Redesigning a nanobody against a phage protein

The target is a phage protein from Ounavirinae, possibly a single domain of it: MKDLIEKHERPIYLLYKPRKTLYYVSSTGIMIKQNDDLWVTGASYISTADGKVYARPYEMFNKENWEVLDRKQALEMIKKGEITL

The starting nanobody, numbered sequentially along its chain: QVQLVESGGGPVEAGGSLRLSCAASGRVLNTTLLAWFRQAPGKEREFLSVLVEIFQEISIADSVKGRFTMSRDPAKITVYLQMNGLKPEDTAVYYCAALNIKNVDNADKPSAVDDWGQGTQVTVSS

Here is the predicted structure of the unmutated complex.
């Protein structure tokens, strides 16, 4: 998922498939401190449903639950009623 | 139906500034877009700006880019048009507009608008 997110042309959207929730990626390559004083890279993202801001390490995005979308793909899913808003 | 009420218009001298407000109410959804248009005497309605909240996008018409900015109040369904460096050719009735995200690619066209406000007059004197 790291390469899919970091190499994607902006704007970048994330679909969480189990809930059909859509997120706007606000920052990539952010440094996230782990509990063991290690730093890992990740992304920050904003819920399109309620505007809340989230962040996680890239390793916590898996292809089973997460999909990277461009603006056109995100818009088409909204038009089809496939996104929880 | 979305109800839209514009305010903040009036007379202003050339080079001056105004901030217009649009209060939205009624059936405002996450898929509702809010936009600004204007209509000068004898002309068609001209697109100025649109806010697409769920995409974190603001589009500004080239004709006013650098002078006009659009924003929103995060606590309420209100959008603003900040107008700086006003010129006599900016004299117009300014309209708030609501449209559905399905029509976002045509948001610059008056025909894509579902609901209009009553308009607020801006008059820029020399």
């Amino acid at each position: 998922m790291k390469d899919l997110i970091e190499k994607h042309e902006r704007p970048i959207y994330l679909l969480y498939k189990p809930r059909k929730t859509l997120y706007y990626v606000s920052s990539t390559g952010i440094m996230i401190k782990q509990n063991d004083d290690l730093w890992v890279t990740g992304a920050s993202y904003i819920s399109t449903a309620d505007g809340k801001v989230y962040a996680r390490p890239y390793e916590m995005f898996n292809k089973e639950n997460w999909e990277v979308l461009d603006r056109k793909q995100a818009l088409e899913m909204i038009k089809k009623g496939e996104i929880t808003l | 139906q979305v109800q839209l009420v514009e305010s903040g218009g009036g007379p202003v001298e050339a080079g001056g500034s105004l901030r217009l407000s649009c209060a939205a109410s009624g059936r405002v959804l996450n898929t509702t877009l809010l936009a600004w248009f204007r209509q000068a005497p004898g002309k068609e309605r001209e697109f100025l700006s649109v806010l697409v909240e769920i995409f974190q996008e603001i589009s500004i018409a080239d004709s006013v880019k650098g002078r006009f900015t659009m924003s929103r109040d995060p606590a309420k369904i209100t959008v603003y048009l900040q107008m700086n460096g006003l010129k006599p050719e900016d004299t117009a009735v300014y309209y708030c507009a609501a449209l559905n995200i399905k029509n976002v690619d045509n948001a610059d066209k008056p025909s894509a608008v579902d609901d209009w406000g009553q308009g607020t007059q801006v008059t820029v004197s020399s």

Every structure and binding effect here comes from computer prediction, and none has been measured.

1. Q: Is the pair Phe55Trp and Asp105Pro bad news for predicted binding? A: Yes, it suffers badly, and the starting design stays as the template, the best design so far. In the template, the binder's Phe55, in CDR2, rests against the target's Tyr13, Arg71, Leu75 and Ile78, while Asp105, in CDR3, only grazes the target's Leu75. The new design cannot be placed reliably on the target. Tryptophan may be too bulky, or proline may distort the loop, and a joint change cannot tell us which.

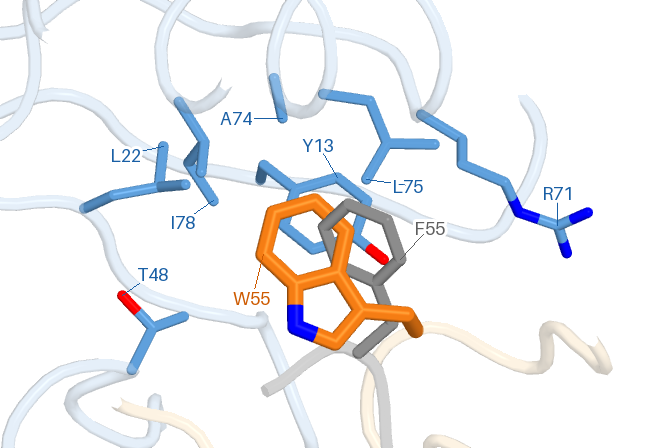
Phe55Trp near the target's Tyr13, Arg71, Leu75 and Ile78, with the old side chain gray, the new one orange and target residues blue. The close-ups each come from a single predicted structure, whose polar contacts are dashed; the text goes by what most predictions agree on, which may be fewer bonds.

2. Q: True or false: Ile54Thr is predicted to bind less tightly than the template? A: False; binding is roughly equal, and the template is unchanged. The binder's Ile54, in CDR2, leans on the target's Thr48, and threonine does the same. Both side chains branch close to the backbone, which may be why a smaller, more polar residue can stand in.

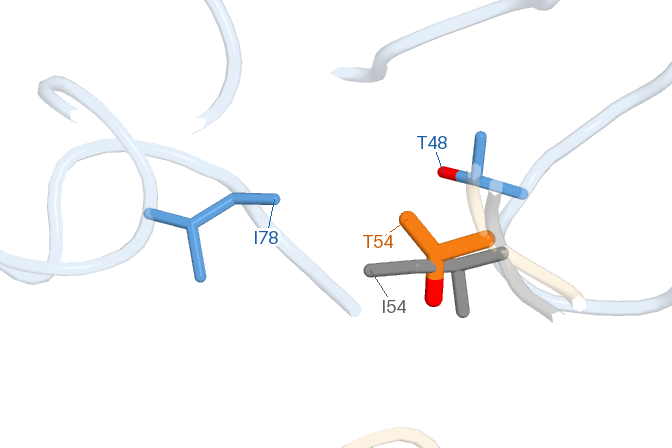
Ile54Thr beside the target's Thr48 and Ile78.

3. Q: Are Asn30Asp and Gln56Ser together favourable or unfavourable for predicted binding? A: Strongly unfavourable, so neither is kept. The binder's Asn30, in CDR1, hydrogen-bonds to the backbone of the target's Ala49, and Gln56, in CDR2, lies against the target's Tyr24. With the replacements, no dependable binding arrangement emerges. Aspartate lacks asparagine's ability to donate a hydrogen bond, and serine may be too short to reach the tyrosine. Either could account for the loss.

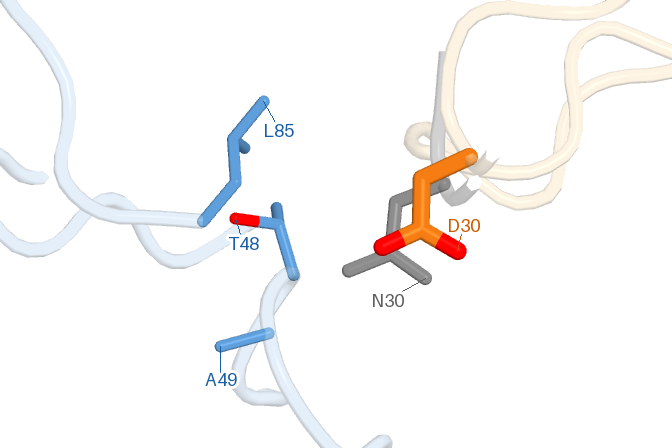
Asn30Asp near the target's Thr48, Ala49 and Leu85.

4. Q: What is the predicted binding consequence of Val104Gly? A: Decline. It is a large one, and the template stands. The binder's Val104, in CDR3, presses against Leu75 on a target helix, whereas the glycine design has no clear position on the target. Glycine removes the hydrophobic side chain and makes the backbone more flexible, and both effects could matter. Because this replacement comes alone, the loss can be traced to position 104.

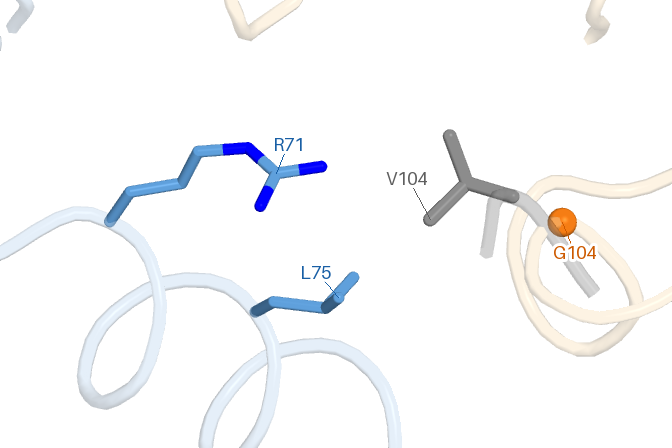
Val104Gly near the target's Arg71 and Leu75.

5. Q: Do Ile54Val and Asp105Lys spell trouble for predicted binding? A: Yes, it falls steeply, and both are dropped. In the template, the binder's Ile54 meets the target's Thr48 and Asp105 brushes Leu75. The new design's placement is too uncertain to read contacts from. Valine is a mild change at a position that has accepted threonine, so suspicion falls on lysine. It brings positive charge toward a target helix that already carries Arg71 and Lys79, though it is not tested alone.

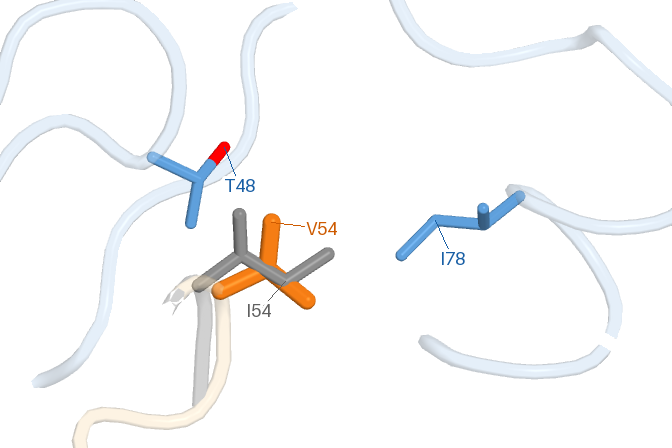
Ile54Val laid onto the earlier design's pose, near the target's Thr48 and Ile78.

6. Q: True or false: the design with Glu57Leu and Lys102His is expected to bind less tightly than the template? A: True, it binds less tightly in the prediction and is set aside. The binder's Glu57, in CDR2, lies along the target's Arg71 and forms a salt bridge with it. Lys102, in CDR3, rests on the target's Lys79. The variant finds no convincing fit. Leucine cannot pair with arginine's charge, and histidine lacks lysine's long, flexible chain, so either may contribute.

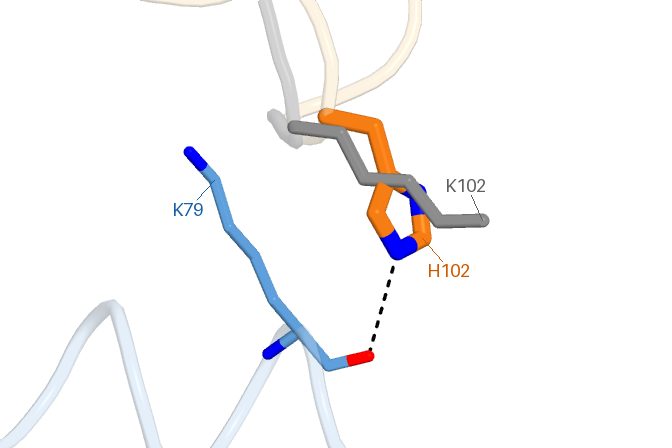
Lys102His beside the target's Lys79.

7. Q: Is the combination of Thr31Asp and Glu53Lys predicted to be favourable or unfavourable? A: Favourable, and this design becomes the template. In CDR1, the binder's Asp31 touches the target's Leu85 just as threonine did, and neighbouring Asn30 gains a close contact with the target's Ala49. Position 53, in CDR2, makes no lasting contact as either glutamate or lysine. The altered charges may help settle the two loops, but the contacts explain little, and neither replacement can take the credit alone.

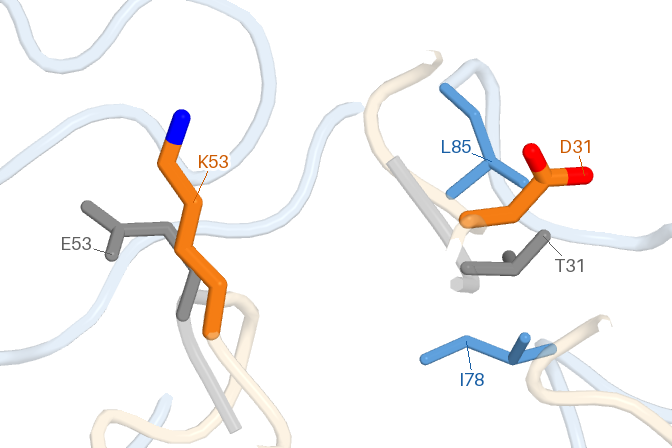
Thr31Asp and Glu53Lys with the target's Ile78 and Leu85.

8. Q: Which verdict describes the predicted effect of Gln56His on binding? A: None. The design is about level with the template, which keeps its glutamine. The binder's Gln56 sits against Tyr24 on a target strand, and histidine takes up the same contact. An amide and an imidazole ring are both flat, polar groups that can lie against an aromatic ring, which may make them interchangeable here.

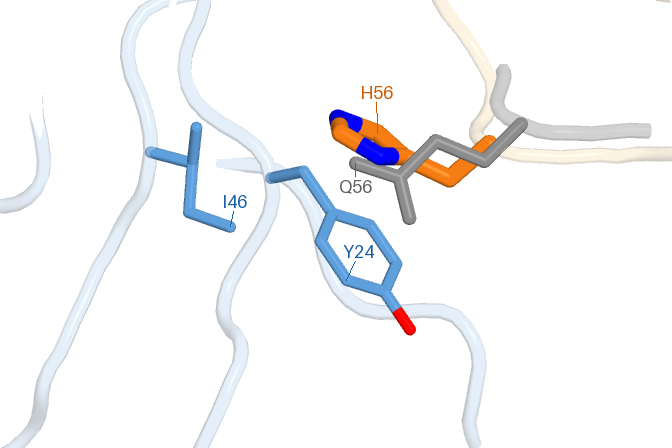
Gln56His near the target's Tyr24 and Ile46.

9. Q: Are Glu57Ser and Lys102Arg bad news for modelled binding? A: Yes, it suffers greatly, and the template stays. The binder's Ser57 only skims the target's Arg71, and glutamate's salt bridge is gone. Arg102 keeps the contact with the target's Lys79 and adds a hydrogen bond to its backbone, while the binder's Ile54 loses a contact it has with Ile78 in the template. The missing charge pair is a plausible cause, and the new hydrogen bond does not rescue the design.

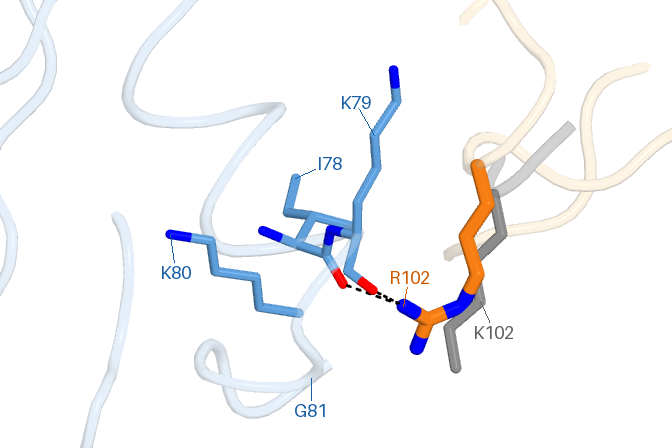
Lys102Arg near the target's Ile78, Lys79, Lys80 and Gly81.

10. Q: True or false: combining Ile54Val and Gln56His gives weaker predicted binding than the template? A: False; it is predicted to bind more tightly, and both replacements enter the template. The binder's Val54 stays on the target's Thr48 but trades Ile78 for Leu85, as Asp31 loosens its own contact with Leu85. His56 rests on the target's Tyr24, as glutamine did. Histidine alone is neutral in design 8, so the gain probably comes from valine or from the two together. The shorter side chain may let CDR2 settle more comfortably.

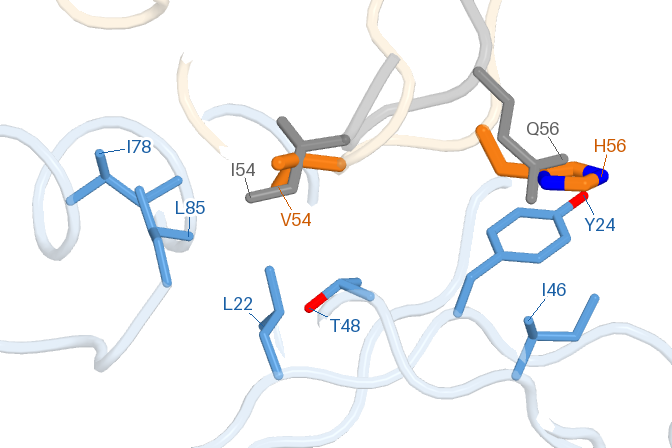
Ile54Val and Gln56His among the target's Tyr24, Thr48, Ile78 and Leu85.

11. Q: Do Asp31Pro and Asp105Glu look favourable or unfavourable for predicted binding? A: Very unfavourable, and neither is carried forward. The binder's Pro31 sits firmly against the target's Leu85, which aspartate only grazed. Asp105 lightly touched the target's Arg71, Leu75 and Lys79, whereas the longer Glu105 leans on Leu75 and forms a salt bridge with Lys79. These closer contacts do not explain the decline. Proline may strain CDR1, or glutamate may shift CDR3.

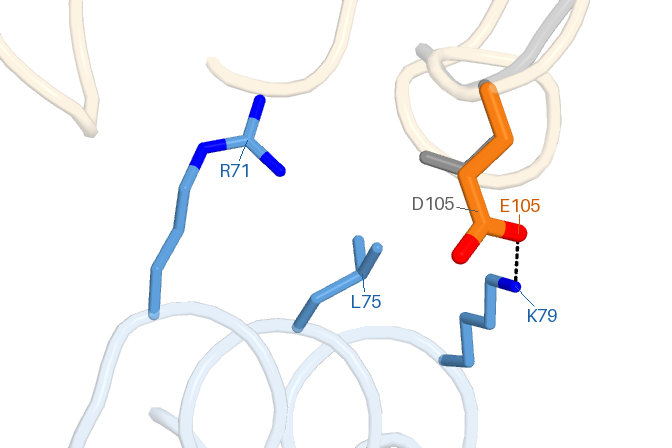
Asp105Glu near the target's Arg71, Leu75 and Lys79.

12. Q: What is the expected consequence of Phe55Arg with Asp105Ser? A: Decline. The drop is severe, and the template is retained. There, the binder's Phe55 nestles among the target's Tyr13, Arg71, Ala74, Leu75 and Ile78, and its backbone hydrogen-bonds to Tyr13. Asp105 lies lightly against the same helix. The variant cannot be positioned with any certainty. Arginine would put a positive charge in a largely hydrophobic pocket beside Arg71, and serine removes a negative charge nearby, so both are suspects.

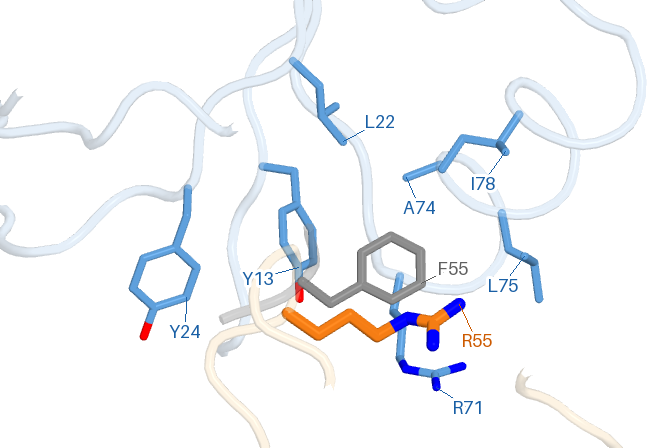
Phe55Arg laid onto the earlier design's pose, among the target's Tyr13, Arg71, Ala74, Leu75 and Ile78.

13. Q: Is it bad news for predicted binding to make Ile101Lys and Val104Leu? A: Yes, very bad, and both are discarded. In the template's CDR3, Ile101 covers the target's Ile78 and Val104 covers Leu75, hydrophobic residues on one face of a helix. The new design yields no trustworthy complex. Lysine would bring charge to this oily patch, and leucine, though hydrophobic, is longer and branches differently from valine. Their effects cannot be separated here.

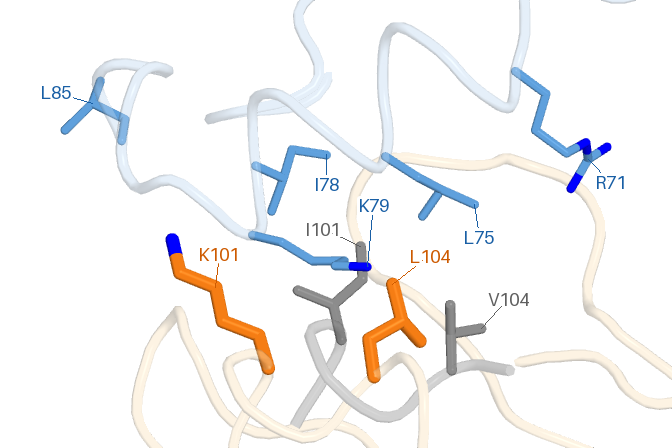
Ile101Lys and Val104Leu near the target's Leu75, Ile78 and Lys79.

14. Q: True or false: the design with Glu57Phe and Ile101Leu has weaker computed binding than the template? A: True, much weaker, so the template holds. The binder's Phe57 still lies against the target's Arg71 but cannot form the salt bridge. Leu101 keeps the contact with the target's Ile78 and also reaches Leu75. Designs 6 and 9 likewise give up Glu57 and fare worse, which suggests that its charge matters, although a second replacement is present each time.

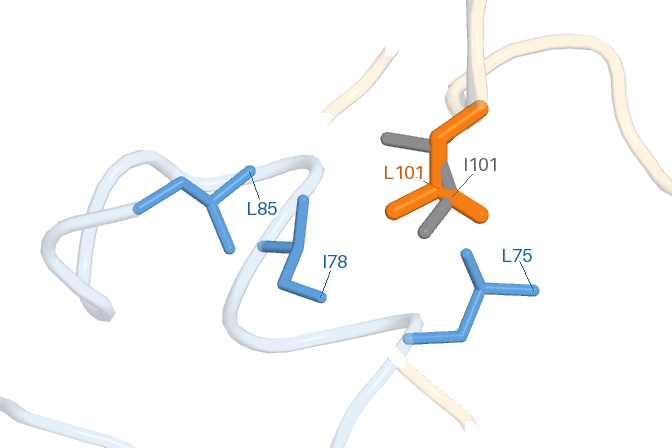
Ile101Leu near the target's Leu75, Ile78 and Leu85.

15. Q: Are Lys53Leu and Pro110Ala favourable or unfavourable in the binding prediction? A: Unfavourable, and they are not adopted. The binder's Lys53 just brushes the target's Thr48, and leucine loses even that. Position 110, in CDR3, has no persistent contact as either proline or alanine. So small a change in contacts hardly explains the result. Losing lysine's charge or proline's rigidity may affect how the loops are held.

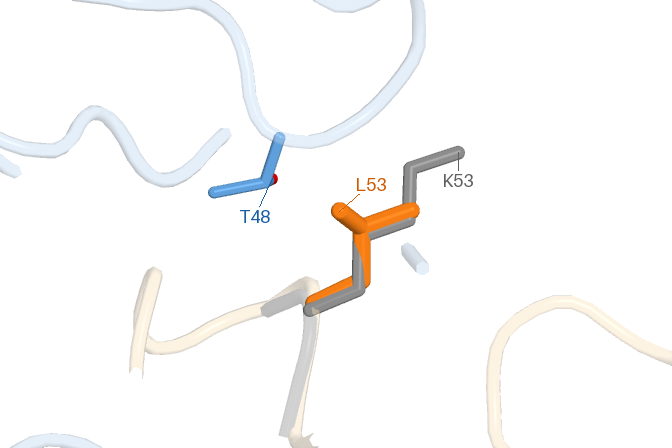
Lys53Leu near the target's Thr48.

16. Q: What verdict sums up the predicted consequence of Asn30Glu with Asp31Tyr? A: Decline. It is a sharp one, and the template remains. The binder's Asn30 hydrogen-bonds to the backbone of the target's Ala49 and touches Leu85, which Asp31 only grazes. With both replaced, the binding position becomes uncertain. As in design 3, an acidic residue at position 30 may be unwelcome, but the bulky tyrosine could equally crowd this edge of the interface.

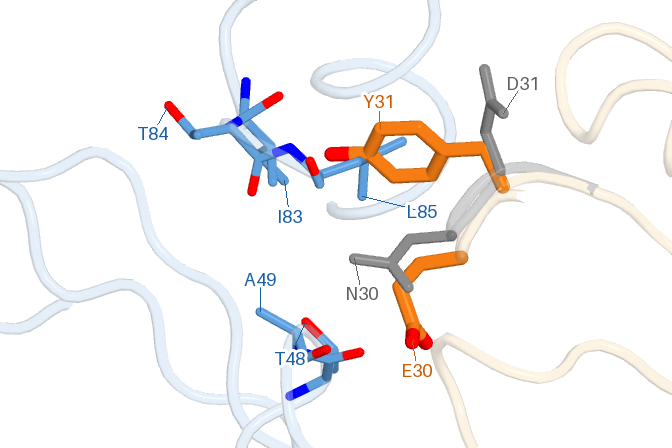
Asn30Glu and Asp31Tyr laid onto the earlier design's pose, near the target's Thr48, Ala49 and Leu85.

17. Q: Does Phe55Leu mean bad news for predicted binding? A: No, the news is neutral, and the template keeps phenylalanine. The binder's Leu55 preserves the backbone hydrogen bond to the target's Tyr13 and the contacts with Tyr13, Leu75 and Ile78, but gives up Arg71 and Ala74. Elsewhere, Val54 gains a backbone hydrogen bond to the target's Thr48 and a contact with Ile78, Ile101 reaches Leu75, and Lys102 leaves Lys79. These shifts may offset one another, and the pocket seems to accept a hydrophobic side chain without a ring.

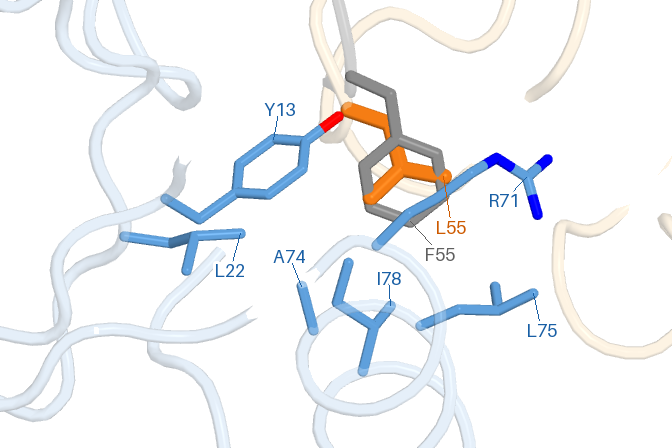
Phe55Leu among the target's Tyr13, Arg71, Ala74, Leu75 and Ile78.

18. Q: True or false: Leu33Val is predicted to bind less tightly than the template? A: False; it is predicted to bind more tightly and becomes the template. The binder's position 33, in CDR1, has no sustained contact with the target as either leucine or valine. The benefit is therefore probably indirect, perhaps because the smaller side chain changes how the neighbouring loops sit.

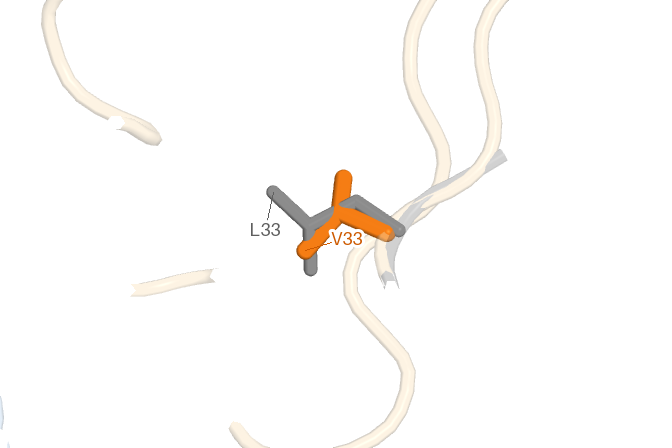
Leu33Val, with no target residue close enough to be drawn.

The best design overall is design 18, which carries Thr31Asp, Leu33Val, Glu53Lys, Ile54Val and Gln56His. It is predicted to bind far better than the starting nanobody, with a confidently modelled interface.

Its sequence: QVQLVESGGGPVEAGGSLRLSCAASGRVLNDTVLAWFRQAPGKEREFLSVLVKVFHEISIADSVKGRFTMSRDPAKITVYLQMNGLKPEDTAVYYCAALNIKNVDNADKPSAVDDWGQGTQVTVSS

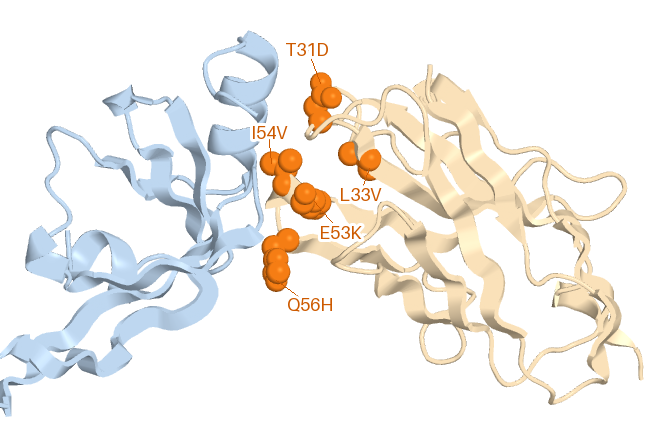
The whole final complex, with the target pale blue, the binder pale orange and the side chains that differ from the start shown as orange spheres.

For this target, the predictions favour a hydrophobic centre on the helix bearing Leu75 and Ile78. The binder's position 55 fills the pocket between that helix and Tyr13, and phenylalanine or leucine serves there. Val104 covers the target's Leu75, Ile101 covers Ile78, and Lys102 rests on Lys79. Beside this centre, the predictions favour acidic residues facing the target's Arg71, which forms salt bridges with both Glu57 and Asp105 in the final design. Every design that replaces either one fares worse, even with glutamate at 105, though always alongside another change.

At the edges, they favour the binder's compact Val54 and Asn30 near the target's Leu85, and histidine or glutamine at position 56 against Tyr24. Val33, and Asp31 together with Lys53, are also favoured despite little or no direct contact.

The clearest thing to avoid is glycine at the binder's position 104. On the weaker evidence of paired replacements, the predictions also discourage tryptophan or arginine at 55, lysine at 101, acidic residues at 30, and proline or tyrosine at 31. Added contacts alone are a poor guide, since several designs gain them and still lose predicted affinity.